Side-chain swaps in a minibinder against a Thermosporothrix polyketide cyclase family protein

The target was a polyketide cyclase/dehydrase/lipid transport protein from Thermosporothrix, or possibly one domain of it: MAQTAFSQDILIAAPPQKVRSFFARMENLPLIHPLILNVQYVKTTCTEDQVPVQHYRVRDRMRLGPLLLTFTYRVQMLENAEGDLVFETFQSPRIYLFNTTRFLPHPSGTRVTEQVDIDAPRLLLQVVRDQGKQAHWQMLANMKRVLETGNGTEQKSAE

The starting design was a helical minibinder of 68 residues: DDDDDEVVSWLTREFRRIFRENGKGEGEAAAALALFLKEVEEAADEDGRISSERLSSLLSFFFYYFLR

Computed backbone of the complex, before any changes:
């Protein structure tokens, strides 16, 4: 087993609550994440402090050279006391990701920061980090495009 | 240790599945996996780590060679 990490940030021209609400719905992830095929809600549990924990089963793909591999893994999501979204991913074989995503107010909207800590087998460590970082960057960029297009070009006549 | 066994088990299942999907037998999948693991061990650094690029290149080589 070995450990690594990555972090990324992006500026989105939308209010923090809107950005957080979009990202907090795991059902939105297939719309923005290049590798996720579907997300299935499983159950909600609570921590001892009564914080709801959402449990999902996720099916996605990974490219290894010429191979396109399909994986099913578990994700647990919660909102911590600071308003961050925390995601824990449990993927065979012994791949674990701990993602903390923050939604910081900015004069131009929201600065989204993502910190991802990775535990994985040594053989897979660098491909998991590199593909994960690339996929998550594309996901953040797609979310920016979706939210800014809806916010900046759409008439808000519907109430 | 337990990590290596679980990775090898996962790779065994994936190689069998992919070879079967391409009309190849389990013997061919096992031979490809054995050679792949040997090459990975030789390419890994002293910590047992291998770059994404190197791992992808090895996979490309072995699947191209065995699945054509």
């Amino acid at each position: 087993m070995a450990q690594t990490a990555f972090s990324q940030d992006i500026l989105i021209a939308a209010p923090p609550q809107k950005v957080r609400s979009f990202f907090a719905r795991m059902e939105n992830l297939p719309l923005i994440h290049p590798l996720i095929l579907n997300v299935q809600y499983v159950k909600t549990t609570c921590t001892e402090d009564q914080v709801p924990v959402q449990h999902y089963r996720v099916r996605d793909r990974m490219r290894l050279g010429p191979l396109l591999l399909t994986f099913t893994y578990r994700v647990q999501m919660l909102e911590n006391a600071e308003g961050d979204l925390v995601f824990e991913t449990f993927q065979s074989p012994r791949i674990y990701l701990f993602n903390t995503t923050r939604f910081l107010p900015h004069p131009s909207g929201t600065r989204v920061t993502e910190q991802v800590d990775i535990d994985a087998p040594r053989l897979l460590l660098q491909v998991v980090r590199d593909q994960g970082k690339q996929a998550h960057w594309q996901m953040l960029a797609n979310m920016k495009r979706v939210l800014e297009t809806g916010n900046g070009t759409e008439q808000k006549s519907a109430e | 240790d337990d990590d290596d066994d679980e990775v090898v088990s996962w790779l065994t299942r994936e190689f069998r599945r992919i070879f079967r999907e391409n009309g190849k037998g389990e013997g061919e999948a096992a031979a490809a996996l054995a050679l792949f693991l040997k090459e990975v061990e030789e390419a890994a650094d002293e910590d047992g780590r291998i770059s994404s690029e190197r791992l992808s290149s090895l996979l490309s080589f072995f699947f191209y060679y065995f699945l054509r």

The site was largely hydrophobic. On one side, the target offered two strands and their connecting loop, carrying Leu64, Pro66, Leu67, Leu69 and Phe71. On the other lay Pro121 and a helix bearing Arg122, Leu123, Leu124, Leu125, Val127 and Asp130. A loop holding Ser92, Pro93 and Arg94 completed the surface. The binder met it mainly with its first and third helices, the loop before the third helix, and an acidic N-terminal tail.

All structures and binding outcomes described here were computed, not measured. Each trial made one or more swaps in the working design, the best one up to that point, and was compared with it.

The first trial, W10F, was predicted to be tolerated, with no real change in rank. The binder's Trp10, on the first helix, had spread its indole across the target's Leu69, Phe71, Pro93 and Leu124. The smaller phenylalanine ring kept only Pro93. The contacts do not explain why that loss cost so little, and Trp10 stayed.

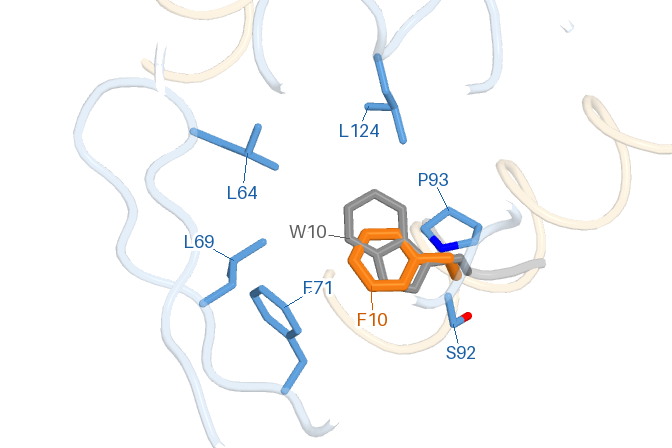
W10F near the target's Leu69, Phe71, Pro93 and Leu124, with the old side chain in gray, the new one in orange and target residues in blue. Each close-up shows one of several predicted models, with close polar atoms joined by dashes; the description keeps to bonds found in a majority of the models.

R13Q, also on the first helix, ranked about the same as the working design. Neither arginine nor glutamine made lasting contact with the target, so removing the charge probably had little to act on. The swap was not kept.

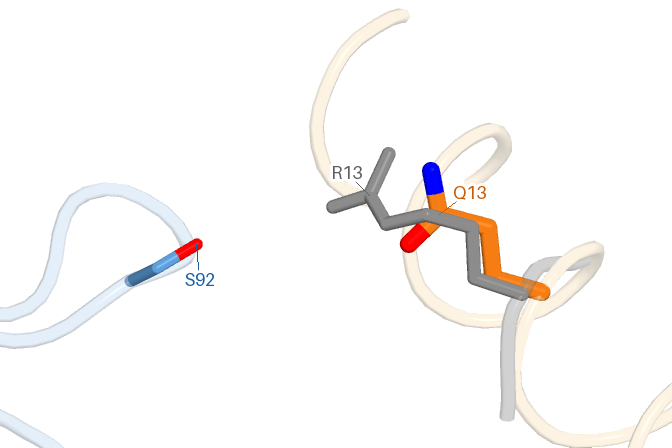
R13Q, shown with the target's Ser92.

The next trial combined E6N, V7I and L11H, and ranked far worse. The binder's Glu6 had formed a salt bridge with the target's Arg94, Val7 had rested against Pro121, and Leu11 had grazed Leu123. The variant could not be placed on the target with confidence, so its new contacts were unknown. A lost charge, extra bulk or a polar ring near hydrophobic surface could each have contributed.

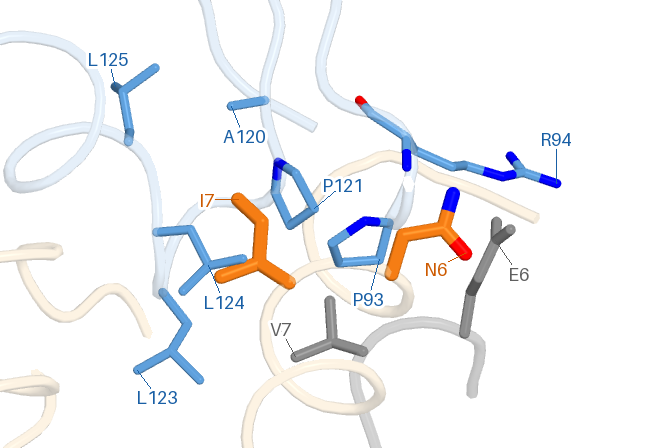
E6N and V7I, with the variant laid onto the earlier design's pose near the target's Arg94, Pro121 and Leu124.

R17E with L59K was expected to reduce affinity sharply. The binder's Arg17 had only brushed the target's Leu69, whereas Leu59, on the third helix, had lain against Leu64. No reliable pose emerged. A charged lysine would be a poor partner for that leucine, but the charge reversal at position 17 could also have been responsible.

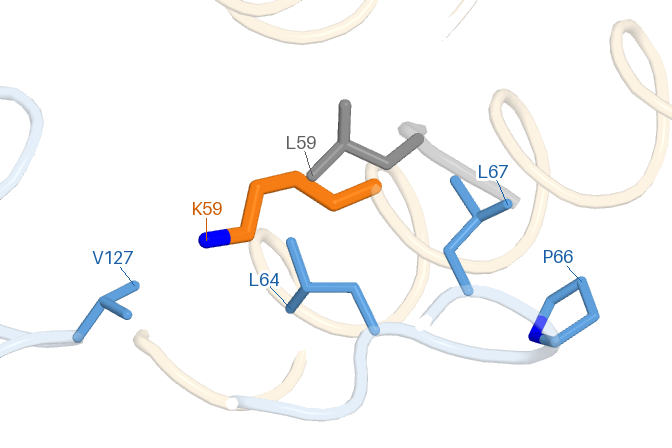
L59K beside the target's Leu64, Pro66, Leu67 and Val127.

I50Y scored below the working design. The binder's Ile50, in the loop before the third helix, had made a hydrophobic contact with the target's Leu123. With tyrosine there, the binding pose became uncertain. Since this swap came alone, it suggested that a compact aliphatic side chain suited the spot better than a long ring tipped with a hydroxyl.

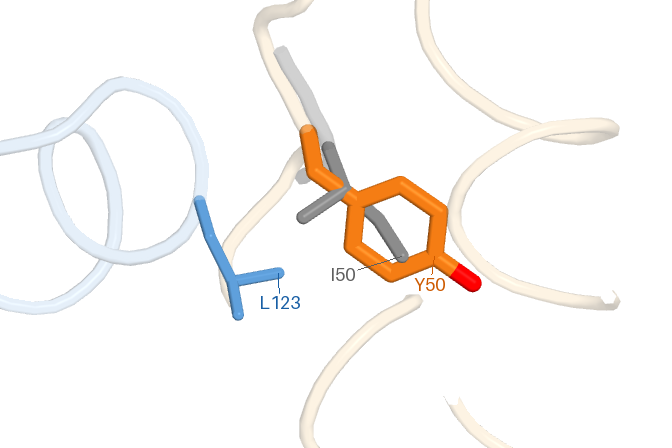
I50Y next to the target's Leu123.

D3E with E14Q was expected to enhance affinity. In the binder's tail, Asp3 had touched the target's Met1, hydrogen-bonded to its backbone and paired with Arg94. Glu3, longer by one methylene, kept the Met1 contacts but moved its salt bridge to Arg122, adding a hydrogen bond to that residue's backbone and a contact with Pro121. Gln14 skimmed the target's Leu69 just as Glu14 had, and the binder's Phe63 gained a contact with Pro66. The longer reach at position 3 was a plausible cause, though neither swap was tried alone. This variant became the working design.

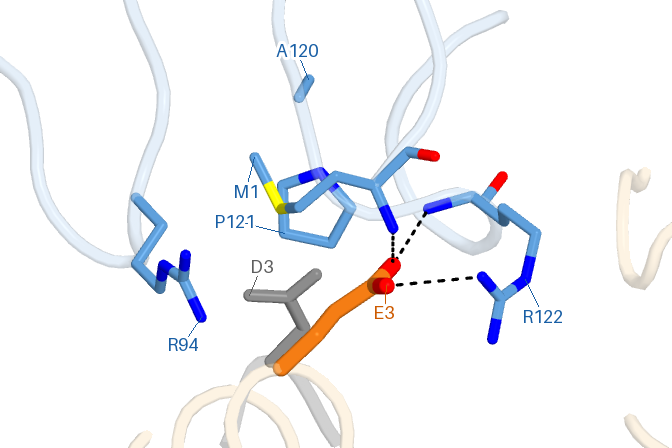
D3E among the target's Met1, Arg94, Pro121 and Arg122.

Together, D4V, L59K and F63E were predicted to be severely damaging. The binder's Asp4 had no regular partner on the target, but Leu59 and Phe63 had covered Leu64, Pro66 and Leu67. The variant had no dependable pose. Burying charged groups is costly because they must shed water, so placing lysine and glutamate against this nonpolar patch was a likely problem, although the swaps could not be separated.

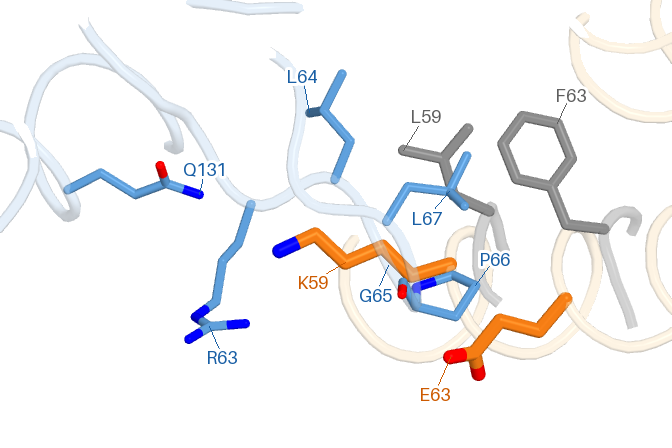
L59K and F63E, with the variant laid onto the earlier design's pose near the target's Leu64, Pro66 and Leu67.

V7E with L59Y scored far below the working design. The binder's Val7 and Leu59 had made hydrophobic contacts with the target's Pro121 and Leu64, respectively, and their replacements left the pose unresolved. Glutamate may have been too polar for the first spot, tyrosine too bulky for the second, or both.

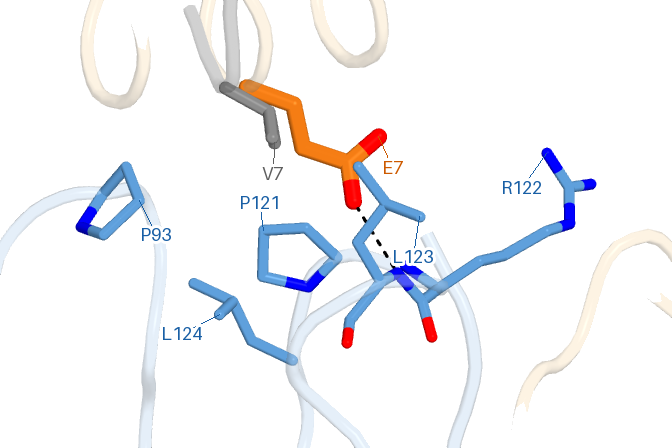
V7E near the target's Pro93, Pro121, Leu123 and Leu124.

Pairing E3D with I50F ranked far worse. Back at aspartate, the binder's position 3 gave up the target's Pro121 and Arg122 and returned to Arg94. Phe50 still lay against Leu123, as isoleucine had. Either swap could have mattered: one undid part of an earlier gain, and the other brought a ring to the place where tyrosine had fared poorly. A retained contact is not necessarily an equally good fit.

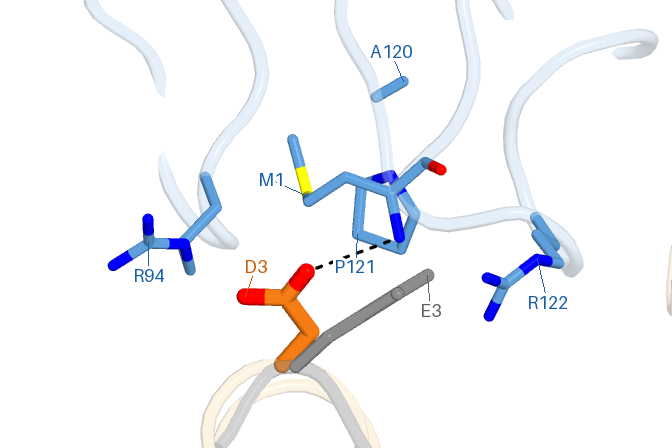
E3D with the target's Met1, Arg94, Pro121 and Arg122.

D2N with I50T was expected to reduce affinity greatly. The binder's position 2 made only glancing contact with the target's Arg94, before and after. Thr50, however, lost isoleucine's firm contact with Leu123 and merely brushed Arg122, Leu123 and Gln126. Threonine is branched like isoleucine but smaller and more polar, which made it the likelier cause, though the loss of charge at position 2 could not be excluded.

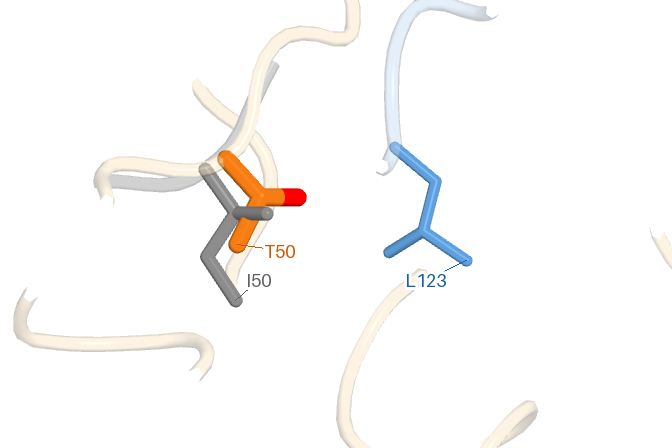
I50T beside the target's Leu123.

S51H with S52R was predicted to be strongly damaging. The binder's position 51 stayed at the fringe of the target's Gln126. Ser52, at the start of the third helix, had hydrogen-bonded to Asp130 and to the backbone of Gln126 and Val127. Arg52 still touched Val127 and Asp130 but made none of those bonds, and no salt bridge to Asp130 appeared. A short hydroxyl probably fitted this spot in a way that a long, oppositely charged side chain could not, although His51 may have shared the blame.

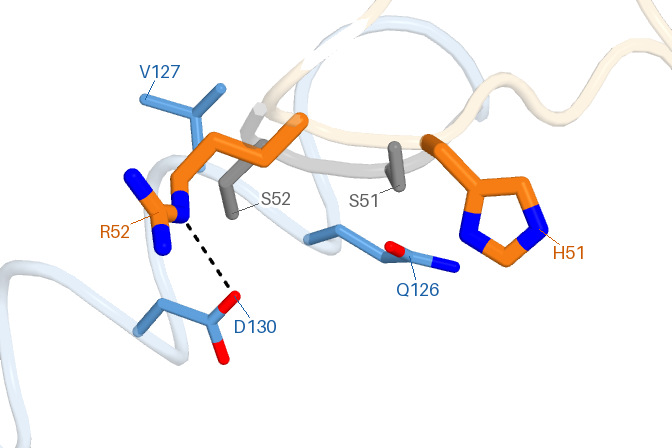
S52R and S51H by the target's Gln126, Val127 and Asp130.

L59A was predicted to be advantageous. Despite its size, the binder's Ala59 still touched the target's Leu64. Gains appeared on the first helix, where Trp10 reached the target's Ser92, and Gln14 settled against Leu69 and hydrogen-bonded to the backbone of Thr70. Trimming the leucine may have let the whole binder sit more snugly. The swap was carried into the working design.

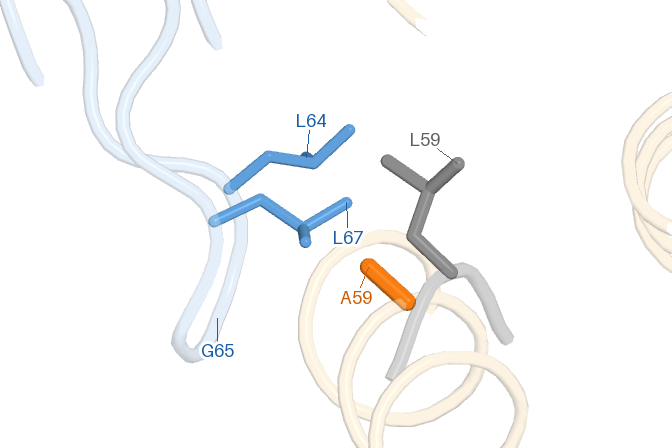
L59A near the target's Leu64, Gly65 and Leu67.

W10F, tried again on this new background, scored level with the working design. The binder's Trp10 had been touching the target's Leu69, Ser92, Pro93 and Leu124, and Phe10 again kept only Pro93. As before, the narrower footprint carried no evident penalty, and the swap was not adopted.

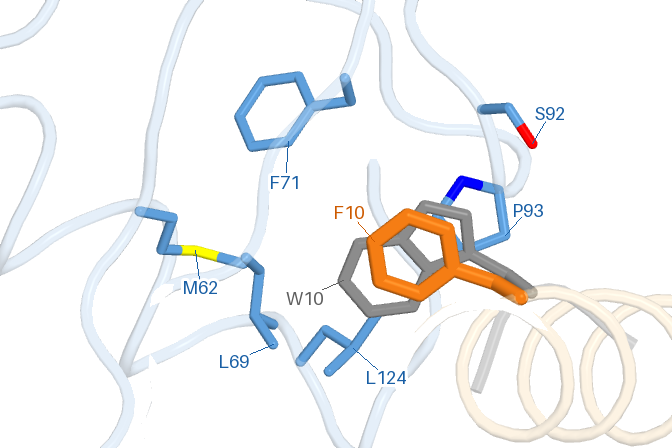
W10F among the target's Leu69, Ser92, Pro93 and Leu124.

A59R ranked worse. Unlike alanine, the binder's Arg59 had no persistent contact with the target. The binder's Phe36 and Phe62 picked up the target's Leu64 and Pro66, respectively, but Ser60 left Pro66, and Gln14 and Arg17 lost their hydrogen bonds to the backbone of Thr70 and Leu68. The long, charged side chain seemed to have shifted the binder, consistent with a preference for something small and nonpolar here.

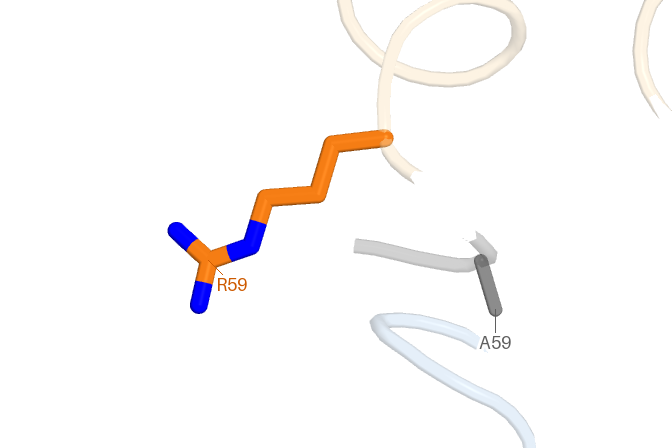
A59R, with the old binder laid onto the new pose and no target residue close enough to be drawn.

The combination of E6D, W10F and F63A scored above the working design. The binder's Asp6 lost the salt bridge that Glu6 had made with the target's Arg94, and only grazed that residue and Pro93. Phe10 now lay against Leu69, Phe71, Ser92 and Pro93, gaining Phe71 and losing Leu124 relative to tryptophan. Ala63 kept phenylalanine's contacts with Pro66 and Leu67. The tail also rearranged: Glu3 traded its Met1 contacts and Arg122 salt bridge for a contact with the target's Phe90 and a salt bridge with Arg74, while the backbone of Asp2 hydrogen-bonded to Ser92. Since W10F alone had been neutral, the gain probably depended on the other swaps or on the combination, perhaps through a closer fit. All three entered the working design.

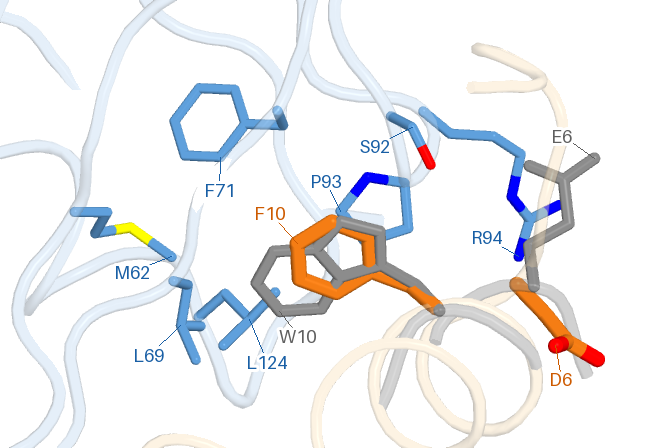
W10F and E6D near the target's Leu69, Phe71, Pro93 and Arg94.

R49L was predicted to be tolerated, ranking about the same. The binder's Arg49, in the loop before the third helix, had leaned on the target's Leu125. Leucine kept that contact and added Arg122, which suggested that the hydrocarbon part of the side chain was enough for this contact. With no clear gain, Arg49 stayed.

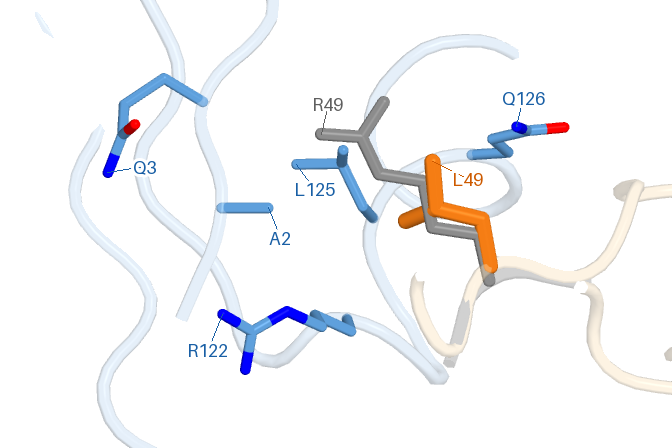
R49L alongside the target's Arg122, Leu125 and Gln126.

The best design overall carried D3E, E6D, W10F, E14Q, L59A and F63A. It ranked far better than the start, and its interface was predicted with confidence. Its sequence was: DDEDDDVVSFLTRQFRRIFRENGKGEGEAAAALALFLKEVEEAADEDGRISSERLSSLASFFAYYFLR

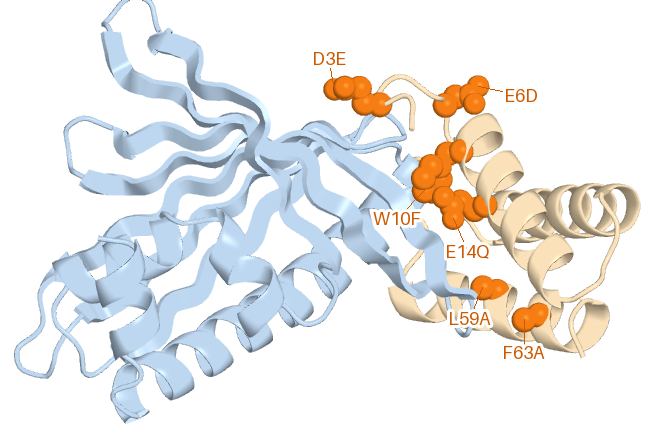
The whole final complex, with the target in pale blue, the binder in pale orange and the side chains that differ from the start as orange spheres.

For this target, the predictions favored a close hydrophobic fit over sheer bulk. Against the target's Leu64, Pro66 and Leu67, they favored alanine at binder position 59, and alanine also served at 63, though only tried in combination. Either aromatic ring worked at position 10, facing Leu69 and Pro93. Val7 against Pro121 and Ile50 against Leu123 were best left as compact aliphatic residues, with the firmer evidence at position 50.

Among polar residues, the predictions favored keeping Ser52 for its hydrogen bonds to Asp130 and the nearby target backbone. The best design also used Gln14 and Arg17 to bond with the backbone of the target's Thr70 and Leu68, and Glu3 to reach a target arginine, though which one varied. Binder positions 13 and 49 accepted the substitutes tried. The changes to avoid, judging often from combined swaps, were charges facing the hydrophobic surface at positions 7, 59 and 63, large side chains at 52 and 59, and aromatic or polar replacements for Ile50.